Researcher: How does a nanobody grip a surface where hydrophobic and aromatic side chains lie among lysines and glutamates? That is the problem at this site on endoribonuclease YbeY from Candidatus Liptonbacteria.

The target: MVKIYSLEKKFVKFEKEAKKVVKDILDFLLVEKADLEVFFVSDQEIKKINWKYRKKEKPTNILSFSPPHDFPEHYLKENIGEVYLAPDFILKEGGSIKKLLAHGILHLLGFDHKKKEEAKKMEKKEEEIVVALGF

The starting nanobody: QVQLVETGGGLVQPGGSLKLSCAASGSVLRYYIMGWYRQAPGKQRELVATMLGTKPEISEDSVKGRFTISRDNAKNTVYLQMNSLKPEDTAVYYCNAEPISSTNLNYWGQGTQVTVSS

Computed backbone of the complex, before any changes:
């Protein structure tokens, strides 16, 4: 189940397209059962989350959180987590909400870019999604 | 408006376990950082754990490895599982809903007493 929420009224306009984009990404990746939530938030709101959970006192374009592997299984079996996006920050920097949704979903599915080899695999998968879906 | 009701406190022997519940009215869990705080007699209220979405954080070092925060969205409830309890954990435990947006209010429950004694 994919659910999209906006913390500010001005972001509601992104919800319909975002829901379609997320579903298209999951279908491309052959993910049949995934529960996730996407939140559109202000620059100030994402800065607060970034400080609280990443100890970085600045806005960012996207934050993604997946459930810990040691959570009780009965609560989180299909839940892959949540993604927070700051549309104002993204668009001011010339970024793409669709591309960042692909990036965030790959993180929720366990892709990593901390090591050079893993970063190349993730970048390749992101590009495959972008080409296939016309982002 | 948000209302928070804590349950699950009580008297327990050292080494025992308790599970606290914080039932929230409305759709608060989705838009708030949920938290557990505790206040021992004569001490300042201290943050124990928070949860945003599926992201937990145990903030108090002395409870890491013993306490776990979790949630049930269907019940609009946040839990604090407390294991290996010690007399030092004796306190009133409060649930808090801290809004992500600065324009909303913090909400607090009335608290539930946890007493760890022989």
């Amino acid at each position: 189940m994919v659910k999209i929420y906006s913390l500010e009224k001005k972001f509601v306009k992104f919800e319909k397209e975002a829901k379609k984009v997320v579903k298209d990404i999951l279908d491309f990746l052959l993910v049949e059962k995934a529960d996730l939530e996407v939140f559109f938030v202000s620059d100030q709101e994402i800065k607060k989350i970034n400080w609280k959970y990443r100890k970085k006192e600045k806005p960012t374009n996207i934050l993604s959180f997946s459930p810990p592997h040691d959570f009780p299984e009965h609560y989180l079996k299909e839940n892959i987590g949540e993604v927070y996006l700051a549309p104002d920050f993204i668009l001011k920097e010339g970024g793409s909400i669709k591309k960042l949704l692909a990036h965030g979903i790959l993180h929720l599915l366990g892709f990593d870019h901390k090591k050079k080899e893993e970063a190349k695999k993730m970048e390749k998968k992101e590009e495959e999604i972008v080409v296939a879906l016309g982002f | 408006q948000v209302q928070l009701v804590e349950t699950g406190g009580g008297l327990v022997q050292p080494g025992g376990s308790l599970k606290l519940s914080c039932a929230a009215s409305g759709s608060v869990l989705r838009y708030y950082i949920m938290g557990w705080y505790r206040q021992a007699p004569g001490k300042q209220r201290e943050l124990v754990a928070t949860m945003l979405g599926t992201k937990p954080e145990i903030s108090e070092d002395s409870v890491k490895g013993r306490f776990t925060i979790s949630r049930d969205n269907a019940k609009n409830t946040v839990y604090l599982q407390m294991n290996s309890l010690k007399p030092e954990d004796t306190a009133v435990y409060y649930c808090n809903a801290e809004p992500i947006s600065s324009t909303n209010l913090n909400y607090w429950g009335q608290g539930t007493q946890v007493t760890v004694s022989s």

Modeller: It has to cover the nonpolar patches while accommodating the charges beside them. Every structure and outcome here is computed, and none is measured. Numbering runs sequentially along each chain, without an antibody scheme, and all changes are in the binder.

Researcher: What does E57F do in CDR2?

Modeller: Predicted binding is essentially unchanged. The glutamate's salt bridge with target K55 gives way to a ring resting against target Y53, apparently an even trade. The starting design remains the running best.

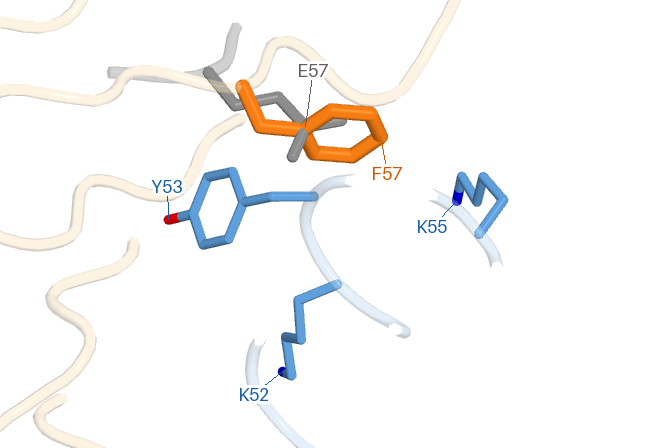
E57F near target K52, Y53 and K55, with the old side chain gray, the new one orange and target residues blue. Throughout, dashed lines are the polar contacts of just the one model drawn; the text goes by what most predictions agree on, which may be fewer bonds.

Researcher: And Y31L/P99S, in CDR1 and CDR3?

Modeller: This mutant is predicted to bind worse and is dropped. The tyrosine lies against target Y5 and L7, whereas leucine only grazes target L7 and F39. Serine keeps the proline's backbone hydrogen bond to target K48. Lost packing or a looser CDR3 could be responsible.

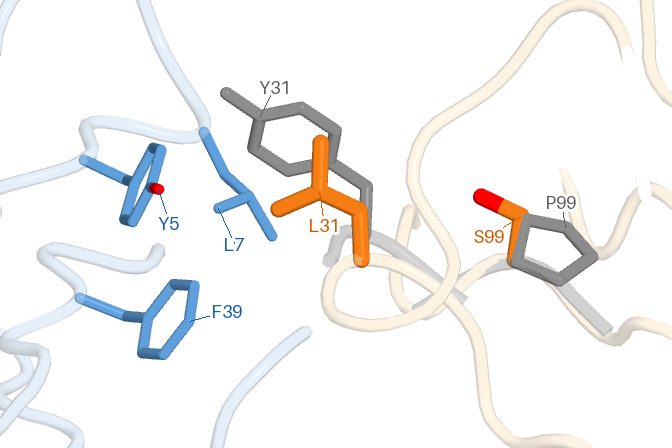
Y31L/P99S, with target Y5, L7 and F39.

Researcher: What about Y31G alone?

Modeller: Predicted binding is improved, making this the running best. Glycine gives up the tyrosine's packing and hardly reaches target L7 and F39, while binder E57 gains contact with target Y53. The ring is evidently dispensable, and glycine's flexible backbone may let the loop settle better.

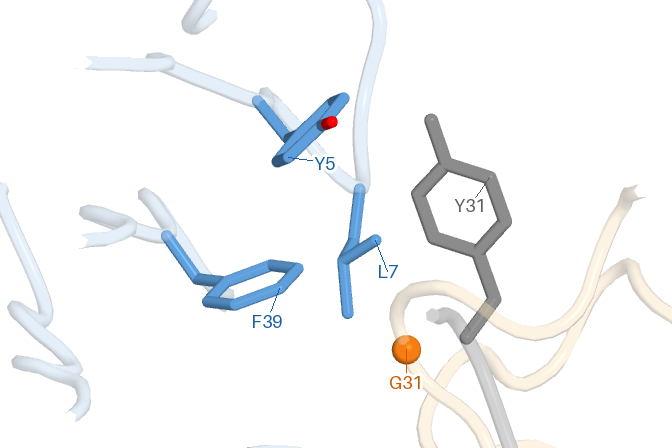
Y31G beside target Y5, L7 and F39.

Researcher: With that glycine in place, how does T54S/P56V fare in CDR2?

Modeller: Predicted binding stays about level, so the running best stands. Serine, like threonine, hydrogen-bonds to target E82 through both backbone and hydroxyl, and it stays against target P67. Valine trades the proline's contact with target P68 for one with target F71.

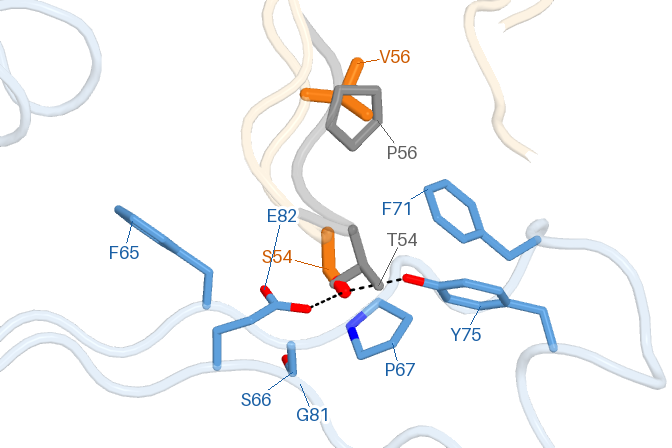
T54S/P56V, with target P67, F71 and E82.

Researcher: What comes of I33F/I100L, in CDR1 and CDR3?

Modeller: The mutant is predicted to bind more tightly and becomes the running best. Isoleucine 33 meets only target K52, but phenylalanine also reaches target K48 and I49. Leucine 100 retains target L7, E45 and I49, adding packing and a backbone hydrogen bond with target K48. Broader coverage of this helix, including the lysines' hydrocarbon stems, seems to outweigh losing binder E98's salt bridge to target K48 and binder T50's hydrogen bond to target Y53. Neither change can take sole credit.

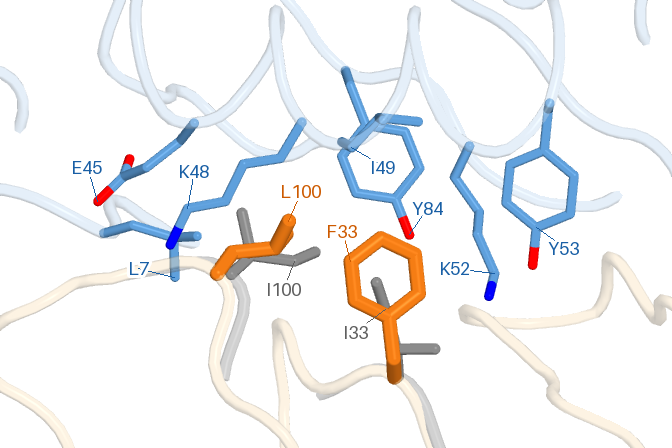
I33F/I100L, with target L7, E45, K48, I49 and K52.

Researcher: What happens with G31V?

Modeller: It is far less likely to bind, by the model, and is discarded. Glycine sits at the fringe of target L7 and F39, but valine yields no reliable pose to inspect. Since even tyrosine is accommodated here, branching next to the backbone may matter more than size.

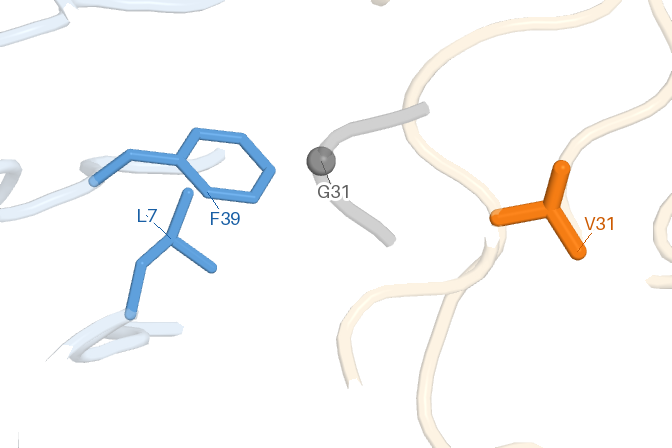
G31V laid onto the earlier pose, beside target L7 and F39.

Researcher: And P56M/E57K in CDR2?

Modeller: Predicted binding is reduced, so neither change stays. Methionine meets target Y53 and F65 instead of P68, while lysine, like the glutamate before it, makes only glancing contact. The pose shifts, and binder L52 loses its packing and backbone hydrogen bond with target Y53. Removing proline's rigidity or placing positive charge near target K52 and K55 could each contribute.

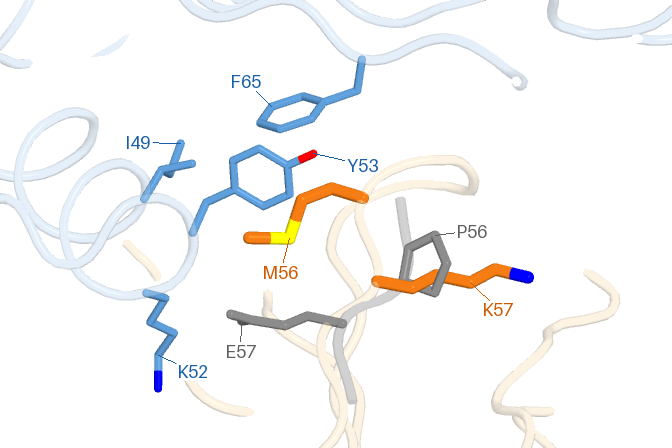
P56M/E57K near target K52, Y53 and F65, with the old binder laid onto the new pose.

Researcher: How about T54G/L100E, in CDR2 and CDR3?

Modeller: This mutant is predicted to bind much worse and is set aside. No dependable pose emerges. Glycine removes the hydroxyl that bonds to target E82, and glutamate puts a charge where leucine meets target L7, I49 and the acidic E45. Either could be costly.

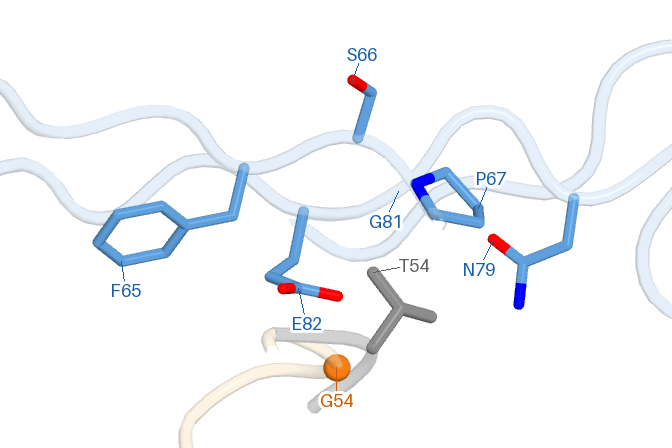
T54G laid onto the earlier pose, near target P67 and E82.

Researcher: What does E57F do on the present running best?

Modeller: Here it is predicted to bind better, and it is carried forward. The glutamate in this background only brushes target K52, Y53 and K55, whereas phenylalanine lies against the first two. With no salt bridge left to sacrifice, the ring's packing plausibly becomes a net gain.

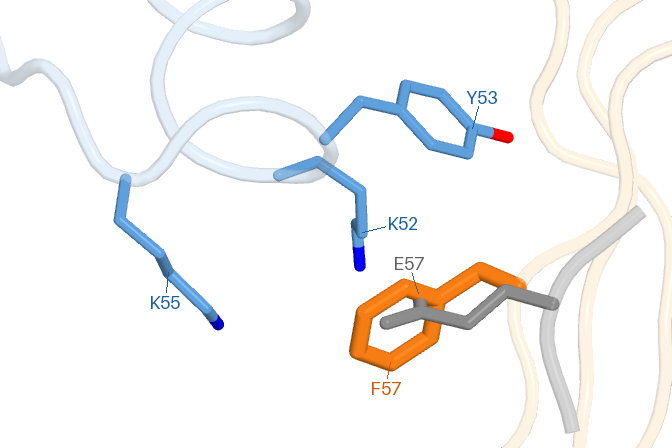
E57F with target K52, Y53 and K55.

Researcher: And F33H in CDR1?

Modeller: Predicted binding is sharply reduced, so phenylalanine stays. Its ring now rests on target K52 and Y53, while histidine gives no convincing pose. A smaller, more polar ring may be a poor partner for those nonpolar surfaces.

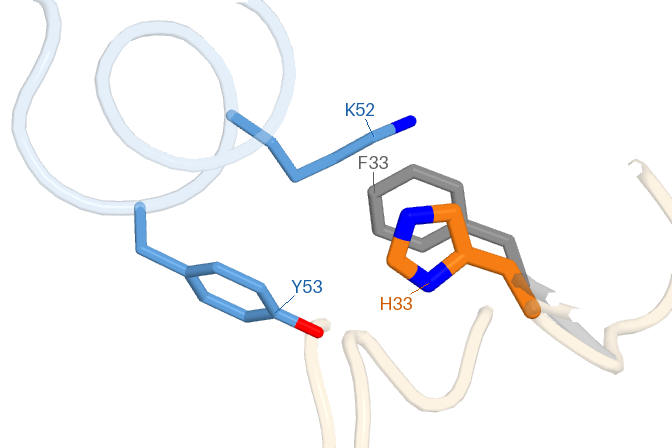
F33H laid onto the earlier pose, beside target K52 and Y53.

Researcher: What about M51F/K55Y in CDR2?

Modeller: The pair is predicted to bind far more weakly and is not kept. Phenylalanine meets target F71 as methionine does. Tyrosine preserves the lysine's packing against target Y53 and F65, and the backbone hydrogen bond to the former. Binder F57 loses target K52, but the contacts hardly explain so large a drop.

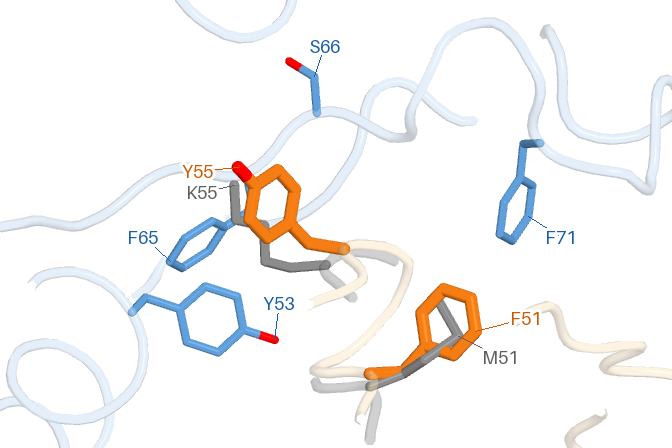
M51F/K55Y, with target Y53, F65 and F71.

Researcher: How does L52I fare in the same loop?

Modeller: Predicted binding is much the same, and the running best keeps leucine. Both isomers nestle against target I49, Y53 and Y84, suggesting that this hydrophobic patch accepts either shape.

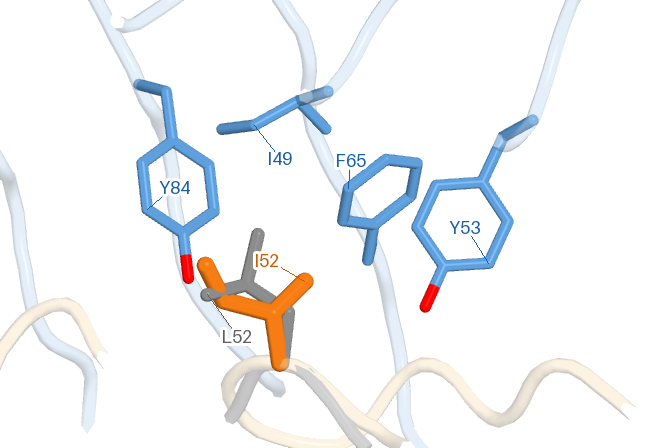
L52I among target I49, Y53, F65 and Y84.

Researcher: And F33I/L100I, restoring both starting residues?

Modeller: This mutant is much less likely to bind, by the model, and is dropped. Position 33 loses target Y53, position 100 loses its packing and hydrogen bond with target K48, and binder F57 slips off target K52. That supports the phenylalanine and leucine as a pair, without separating their contributions.

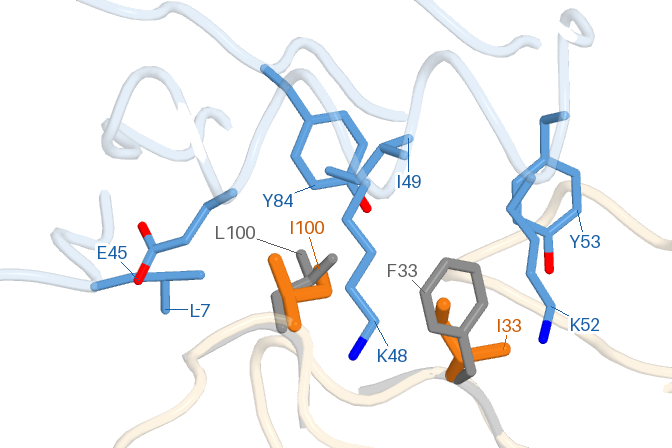
F33I/L100I, with target L7, K48, I49, K52 and Y53.

Researcher: What does T54N/P56Q do in CDR2?

Modeller: Predicted binding is greatly reduced, leaving the running best in place. Asparagine keeps the backbone bond to target E82, but loses threonine's side-chain bond and its packing with target P67, F71 and E82. Glutamine finds no lasting partner to replace target P68. Binder F33 and L52 also leave target Y53, so the disturbance appears to spread.

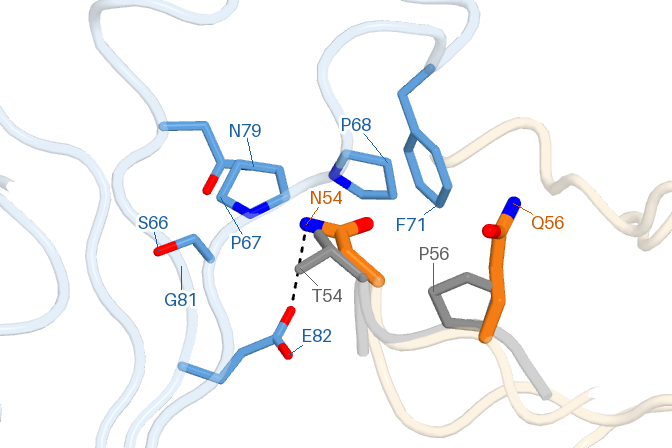
T54N/P56Q, with target P67, P68, F71 and E82.

Researcher: And T50V, also in CDR2?

Modeller: Predicted binding is about unchanged, and threonine stays. Both residues merely skim target K52 and Y53, so the hydroxyl seems to matter little in this background. Binder F33 loses contact with target Y53 at no evident cost.

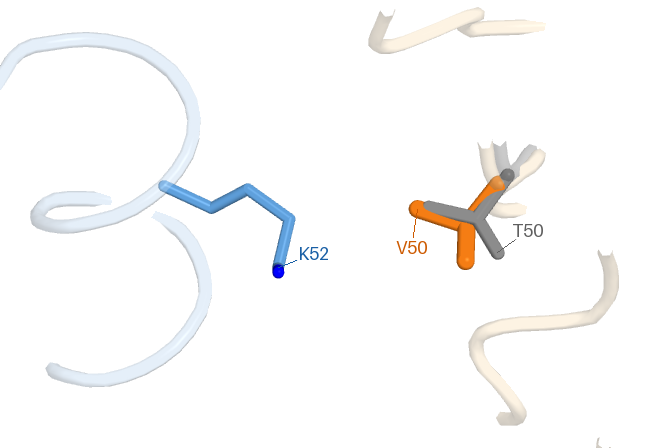
T50V beside target K52.

Researcher: Which design is best overall?

Modeller: The one carrying Y31G/I33F/E57F/I100L. It has a confidently modelled interface and is predicted to bind far better than the start.

Its sequence: QVQLVETGGGLVQPGGSLKLSCAASGSVLRGYFMGWYRQAPGKQRELVATMLGTKPFISEDSVKGRFTISRDNAKNTVYLQMNSLKPEDTAVYYCNAEPLSSTNLNYWGQGTQVTVSS

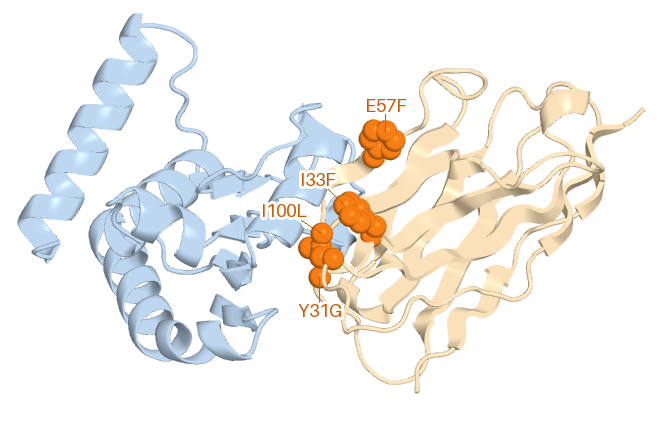
The final complex, with target pale blue, binder pale orange and changed side chains as orange spheres.

Researcher: So what does this target want from a binder?

Modeller: The predictions favor hydrophobic coverage of its lysine-bearing helix: phenylalanines at binder positions 33 and 57 against target K52 and Y53, leucine at 100 across target L7, E45, K48 and I49, and leucine or isoleucine at 52 against target I49, Y53 and Y84. They also favor glycine at 31 and a small hydroxyl side chain at 54 for target E82. Binder R30, never varied, bonds to target Y5 and E37, while binder M51, K55 and P56 meet target F71, F65 and P68 respectively.

They disfavor valine at 31 and histidine at 33. With less certainty, since these changes come in pairs, they argue against glutamate at 100, lysine at 57, aromatics at 51 and 55, long side chains at 56, and losing the hydroxyl at 54.